# Mutations in a nanobody designed against a thioesterase family protein

The target is a thioesterase family protein from Desulfobacteraceae.

Target sequence: MPLENTPFTQSIDIRFADTDANGHVFFANYLTYFDTAFLKYLDHISCSFDWFIQNNMNFYYVEACSQYKSALTYGDEILVSVTISKFGRTSFTIAFEGKHATSGRLAATGHIVAVVVDKATEAPVEIPEAFKIATRIAHQS

Starting nanobody, numbered sequentially along the chain: QVQLVETGGGLVQPGGSLRLSCTASGFSVSKYLSTWYRQAPGKQRELVAVILKPESDANYTDSVRGRFTISRDNTKNMVYLQMNSLKPEDTAVYYCNVGSPNSWGQGTQVTVSS

This is the structural model for those sequences.
Amino acid sequence: MPLENTPFTQSIDIRFADTDANGHVFFANYLTYFDTAFLKYLDHISCSFDWFIQNNMNFYYVEACSQYKSALTYGDEILVSVTISKFGRTSFTIAFEGKHATSGRLAATGHIVAVVVDKATEAPVEIPEAFKIATRIAHQS
Amino acid sequence: QVQLVETGGGLVQPGGSLRLSCTASGFSVSKYLSTWYRQAPGKQRELVAVILKPESDANYTDSVRGRFTISRDNTKNMVYLQMNSLKPEDTAVYYCNVGSPNSWGQGTQVTVSS
Repeated sequence: MPLENTPFTQSIDIRFADTDANGHVFFANYLTYFDTAFLKYLDHISCSFDWFIQNNMNFYYVEACSQYKSALTYGDEILVSVTISKFGRTSFTIAFEGKHATSGRLAATGHIVAVVVDKATEAPVEIPEAFKIATRIAHQS
Repeated sequence: QVQLVETGGGLVQPGGSLRLSCTASGFSVSKYLSTWYRQAPGKQRELVAVILKPESDANYTDSVRGRFTISRDNTKNMVYLQMNSLKPEDTAVYYCNVGSPNSWGQGTQVTVSS
């Protein structure tokens, strides 16, 4: 069954420094790949991190979860797919899927929950409609 | 200082068309997303259309989809809203926003006569 659109995908090279004593990516570094891909996703939809700051907003991660399916090692490339899977009033959930670039083998999945806040007070604020629409545009392209 | 000037509003009959223009100075319209909002008397300002940077990807609120088209000319540093098949409920002051900073110009009045 074909989907009309594919999710935004970011390529990240696995560095030797990312690996642990077992020669595989240290489990926590998958969260850094997810974060990197999300920030690139924001640039892609024209709502960069700086766009939030310029609009007197910020966001904080309040939950992160990952599931590890297979190992990656130095010299590999991970393709991280990013979608926004859920919107609340002040929070949103970012879904991730990381695959080995050349084989397509699934390496990790996960999600991050972010809360949008007023930059000065750090109180939660309603997610801008412009951001929601930008995420819908990215899903369609 | 970023300054935004909206032009092109006016009085038009139902079914007519208008093209709104937004001129930005002190800021590139290609840096972030660009938007059009509108505010009818006694109502909150509402989003009308969004266009992303250099890929001409755009989306619209449901009430204007298929009738309005947002576009951008990066060489002239301008954002446009082509409004076709206008209805009395489209009557509002229209504002552009180019994604930074959170400031508003005077807007341009669109009035669709009944």

All structures and outcomes here are computed predictions, untested by experiment.

## Design 1: V29F/S34M/S100N

With V29F/S34M/S100N, the binder is predicted to grip the target better than the starting nanobody does. In CDR3, S100 only grazes target Q54, whereas N100 rests against target N55 and hydrogen-bonds to it through the backbone. Binder V98 gains a backbone bond to target W51, while binder Y32 and G99 lose hydrogen bonds to target D50 and N55, respectively. CDR1 positions 29 and 34 make no lasting contact before or after, but no mutation's effect is isolated. This design becomes the template for further mutations.

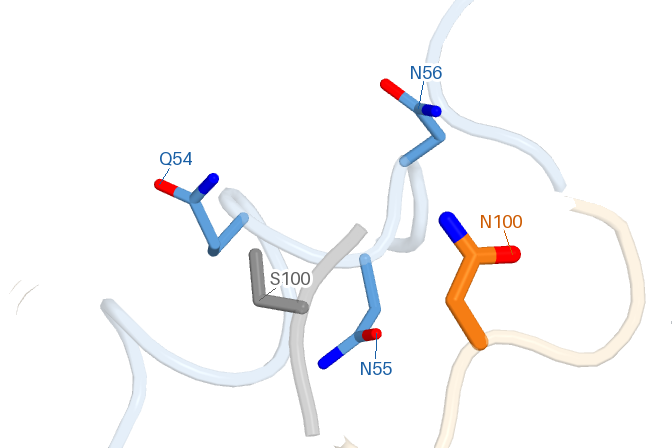
S100N near target Q54, N55 and N56 (blue), with the old side chain gray, the new one orange and the old binder laid onto the new pose. Throughout, dashed lines are the polar contacts of just the one model drawn; the description keeps to bonds found in a majority of the models.

## Design 2: L52D

The modeled complex suggests that L52D greatly loosens binding relative to the template. In CDR2, L52 lies against target I45, S46, A134 and I137, and the mutant cannot be placed reliably. Burying a carboxylate in this largely nonpolar patch probably costs hydration without offering a compensating partner. The template is kept.

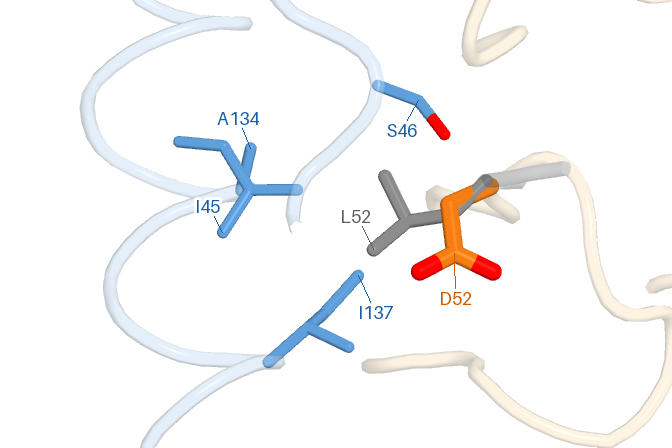
L52D with target I45, S46, A134 and I137.

## Design 3: Y32N/E55P

If Y32N/E55P is made, binding is expected to be poorer. The Y32 ring in CDR1 covers target D50, W51 and Q54, whereas N32 only hydrogen-bonds to Q54. Binder L33 also loses contact with target A130. CDR2 position 55 has no stable partner in either form, so lost packing is a plausible cause. Neither mutation is retained.

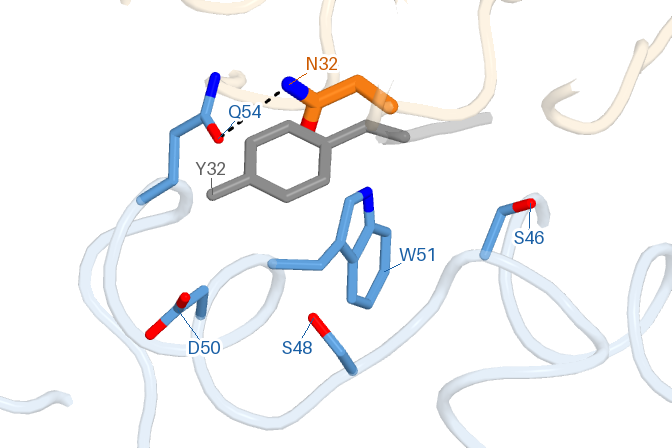
Y32N with target S46, S48, D50, W51 and Q54.

## Design 4: V98H

Introducing V98H leaves predicted affinity essentially unchanged. This CDR3 position keeps its backbone bond to target W51, and histidine adds a hydrogen bond to target N55. The new bond may merely replace one with water. The template keeps V98.

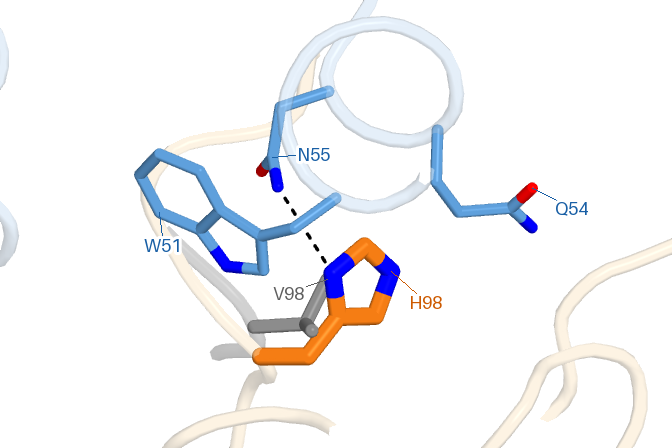
V98H with target W51, Q54 and N55.

## Design 5: Y32L

The Y32L variant is predicted to bind better. Leucine keeps tyrosine's contact with target W51 but gives up D50 and Q54. Binder L33 now packs against target S46, and binder L52 and D57 reach target A138. Packing is lost between binder L52 and target I45, and between binder K53 and target S46. Leucine plausibly suits the nonpolar face of tryptophan, though these exchanges do not clearly explain the gain. This design becomes the template.

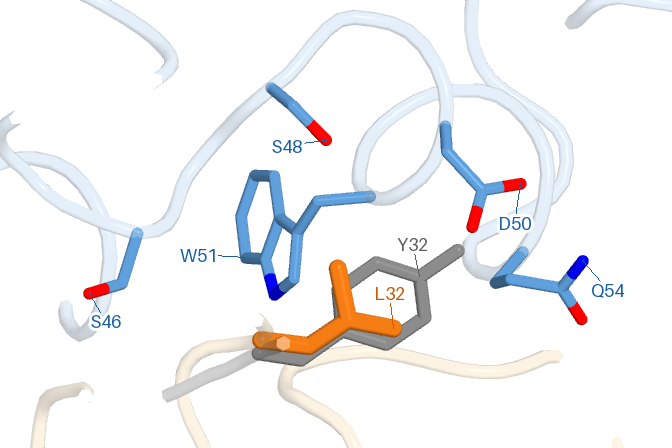
Y32L with target S46, S48, D50, W51 and Q54.

## Design 6: L33R/N102H

For L33R/N102H, computed binding is far weaker than the template's. In CDR1, L33 shares a main-chain hydrogen bond with target S46 and nestles among S46, C47, W51 and A130. N102 in CDR3 has no lasting contact. No dependable complex emerges, perhaps because a long, charged arginine fits this mostly nonpolar site badly, although N102H may contribute. Both are discarded.

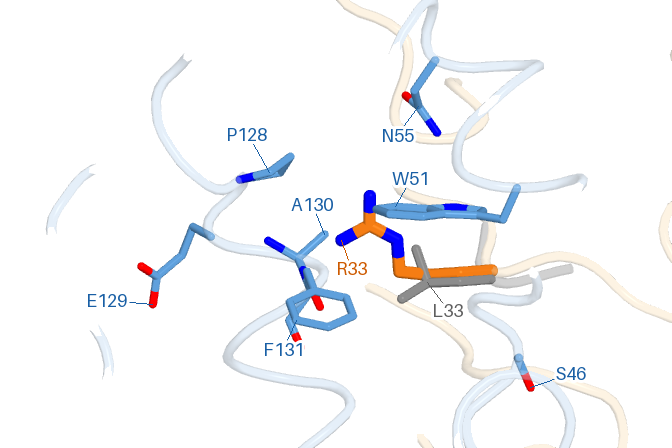
L33R laid onto the earlier design's pose, with target S46, W51, N55, P128, E129, A130 and F131.

## Design 7: F27M/L52I/G99S

With F27M/L52I/G99S, the binder's predicted grip is much worse. In the template, F27 in CDR1 meets target Q54, L52 lies against target S46, A134, I137 and A138, and G99 in CDR3 skims target W51 and N55. The mutant's placement is uncertain. Losing a ring, branching closer to the backbone or giving up glycine's flexibility could each be responsible. The template stands.

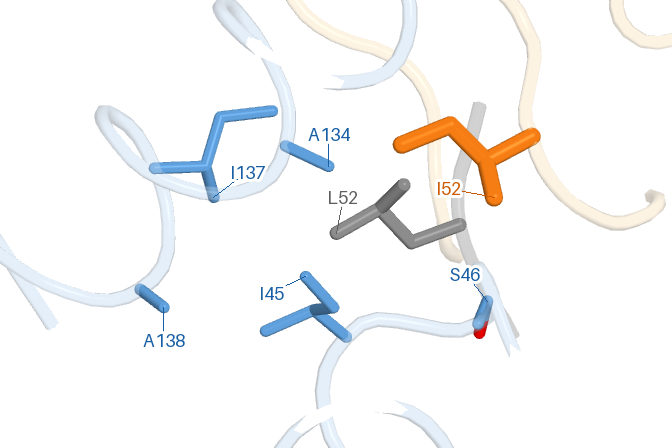
L52I with target I45, S46, A134, I137 and A138.

## Design 8: K31Q/L52F/N59F

Modeling suggests that K31Q/L52F/N59F loosens binding sharply. Beforehand, K31 in CDR1 brushes target S46, L52 fills its patch around target A134, and N59 in CDR2 rests on target I133 and I137. The new contacts cannot be established. Two added rings might crowd this helical surface despite their hydrophobicity, but their effects are not separated. None of the mutations is kept.

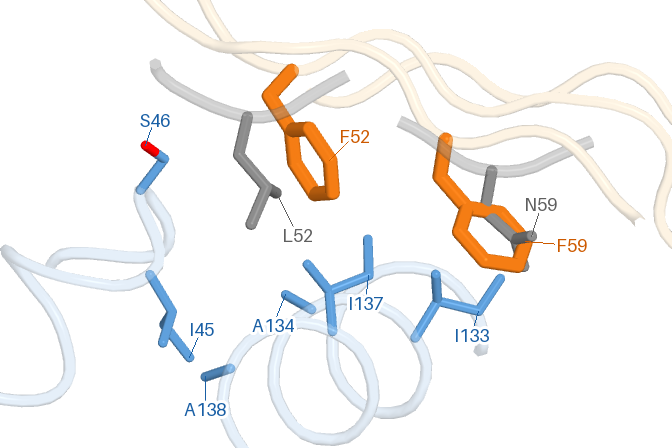
L52F and N59F with target I45, S46, I133, A134, I137 and A138.

## Design 9: A58T/P101S

If A58T/P101S is made, binding is expected to improve. In CDR3, P101 scarcely reaches target N55, whereas S101 packs against it and forms a backbone hydrogen bond. Replacing proline frees an amide NH and relaxes the backbone, which may help. CDR2 position 58 grazes target I137 either way, yet a role for A58T is not excluded. Binder D57 loses contact with target A138, and binder V98 loses a backbone bond to target N55. Both mutations enter the template.

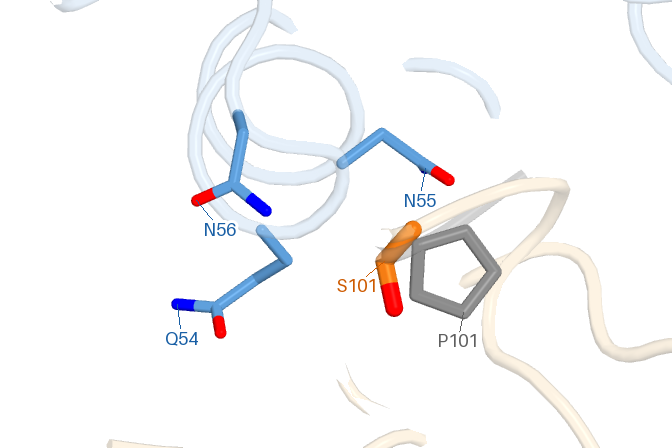
P101S with target Q54, N55 and N56.

## Design 10: L33F/G99D

Introducing L33F/G99D greatly decreases predicted affinity. Template L33 combines its packing with backbone bonds to target S46 and W51, while G99 bonds through its backbone to target N55. The mutant has no trustworthy binding orientation. Phenylalanine may be too bulky, or aspartate may bring charge and volume where the loop approaches closely. The template is unchanged.

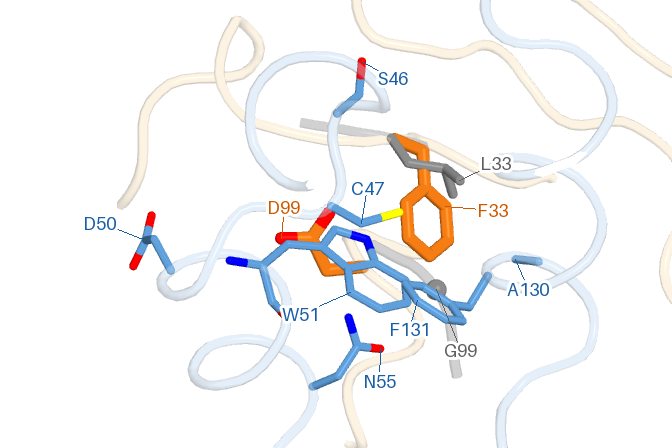
L33F/G99D laid onto the earlier design's pose, with target S46, C47, D50, W51, N55, A130 and F131.

## Design 11: S28P/N102P

The S28P/N102P variant is predicted to bind about as well as the template. CDR1 position 28, previously without a stable partner, now meets target D50. Binder P102 lies against target N55 and N56, where N102 only brushes N56. Elsewhere, binder V98 and S101 gain hydrogen bonds to target N55 and Q54, respectively, but each sheds some packing, and binder L33 loses its bond to target W51. These changes may cancel out. Neither proline is adopted.

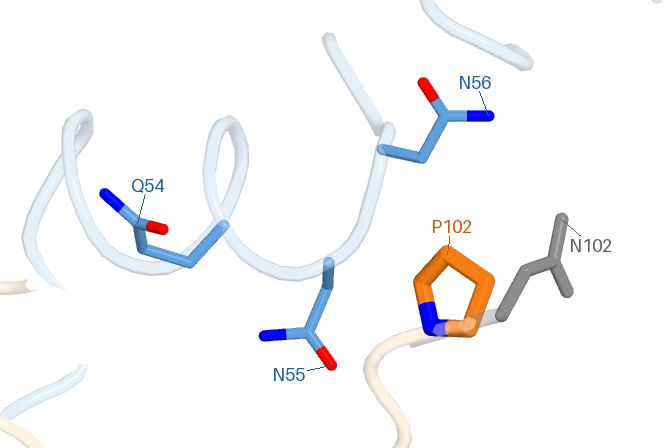
N102P with target Q54, N55 and N56.

## Design 12: S28P/E55P/N102P

For S28P/E55P/N102P, computed binding is on par with the template's. Binder P28 again meets target D50, and P102 meets target N55 and N56. Binder K53 gains packing against target H44 and S46, while position 55 still lacks a steady partner. Adding E55P thus appears roughly neutral, which points to Y32N as the likelier liability in design 3. The template is retained.

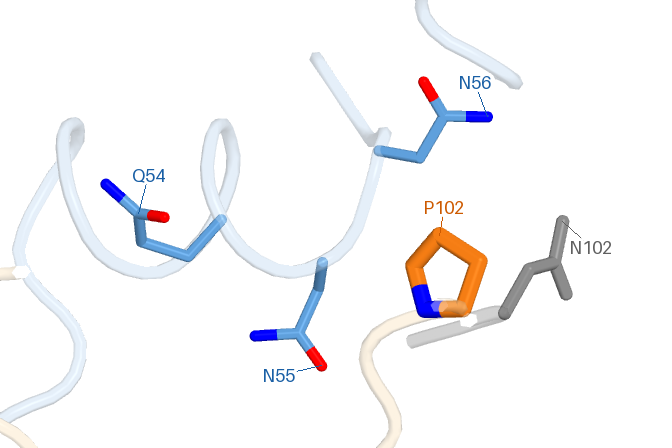
N102P beside target Q54, N55 and N56.

## Design 13: L52V/G99H

With L52V/G99H, the binder is expected to grip far less well. Template L52 contacts target S46, A134 and I137, and G99 bonds to target N55, but the mutant yields no reliable arrangement. Valine may be too short for the patch, histidine may obstruct the loop's approach, or both. The pair is dropped.

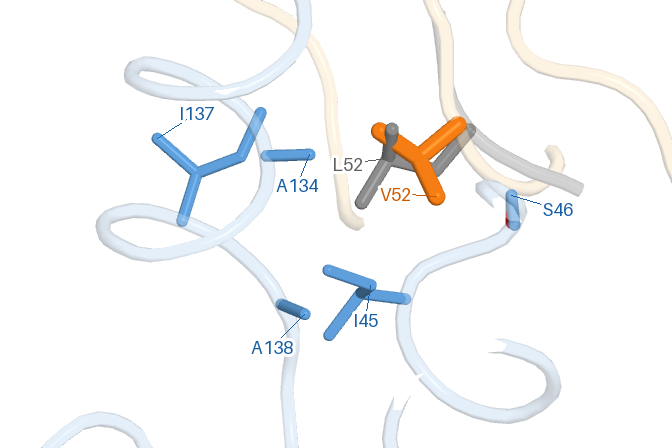
L52V laid onto the earlier design's pose, with target I45, S46, A134, I137 and A138.

## Design 14: F29Y/L32Y

The modeled complex suggests that F29Y/L32Y hardly changes binding. Binder Y32 regains target D50 and Q54 alongside W51, and binder N102 gains a backbone bond to target N56. Position 29 still makes no lasting contact. Leucine's earlier advantage may therefore depend on the surrounding sequence or be offset by F29Y. The template keeps F29 and L32.

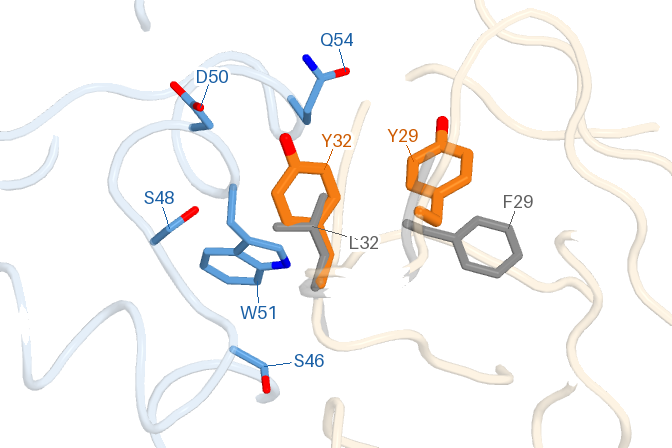
F29Y/L32Y with target S46, S48, D50, W51 and Q54.

## Design 15: L33S/G99L

If L33S/G99L is made, predicted binding is much poorer. The mutant's position on the target is unresolved. Small, polar serine probably cannot reproduce the packing of L33 against target C47, W51 and A130, and leucine at binder position 99 may disturb the backbone bond to target N55. Neither mutation is carried forward.

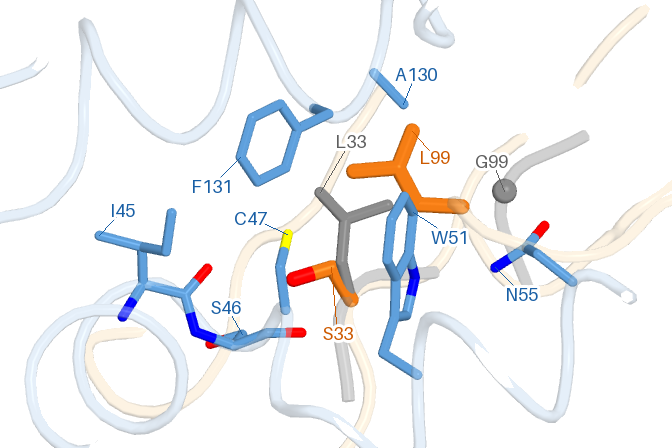
L33S/G99L laid onto the earlier design's pose, with target I45, S46, C47, W51, N55, A130 and F131.

## Final design: V29F/Y32L/S34M/A58T/S100N/P101S

Design 9 is the best overall. It is predicted to bind far better than the starting nanobody, and its interface is modeled with confidence.

Final sequence: QVQLVETGGGLVQPGGSLRLSCTASGFSFSKLLMTWYRQAPGKQRELVAVILKPESDTNYTDSVRGRFTISRDNTKNMVYLQMNSLKPEDTAVYYCNVGNSNSWGQGTQVTVSS

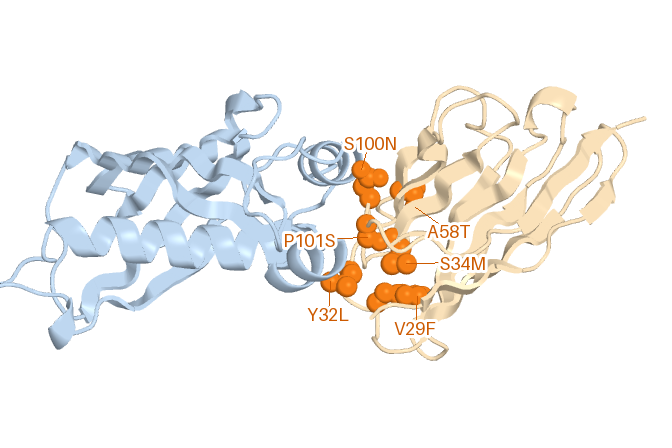
The whole final complex, with the target pale blue, the binder pale orange and side chains that differ from the start as orange spheres.

## What the predictions favor

The predictions favor leucine at binder position 33, against target S46, C47, W51 and A130, and at position 52, against target S46, A134 and I137. Binder L47, V50 and N59 extend the interface along target E129, I133 and I137, while binder K53 hydrogen-bonds to target D43 and S46. Position 32 is best served by a side chain that packs against target W51, such as leucine or tyrosine.

In CDR3, the favored arrangement relies on backbone hydrogen bonds, from V98 to target W51 and from G99, N100 and S101 to target N55.

The clearest mutation to avoid is L52D. Every other design replacing L33, L52 or G99 also has far weaker predicted binding, even with hydrophobic substitutes. Those mutations come only in combinations, so keeping both leucines and the glycine is prudent, although individual blame is uncertain. Extra contacts from H98, P28 or P102 bring no clear predicted gain.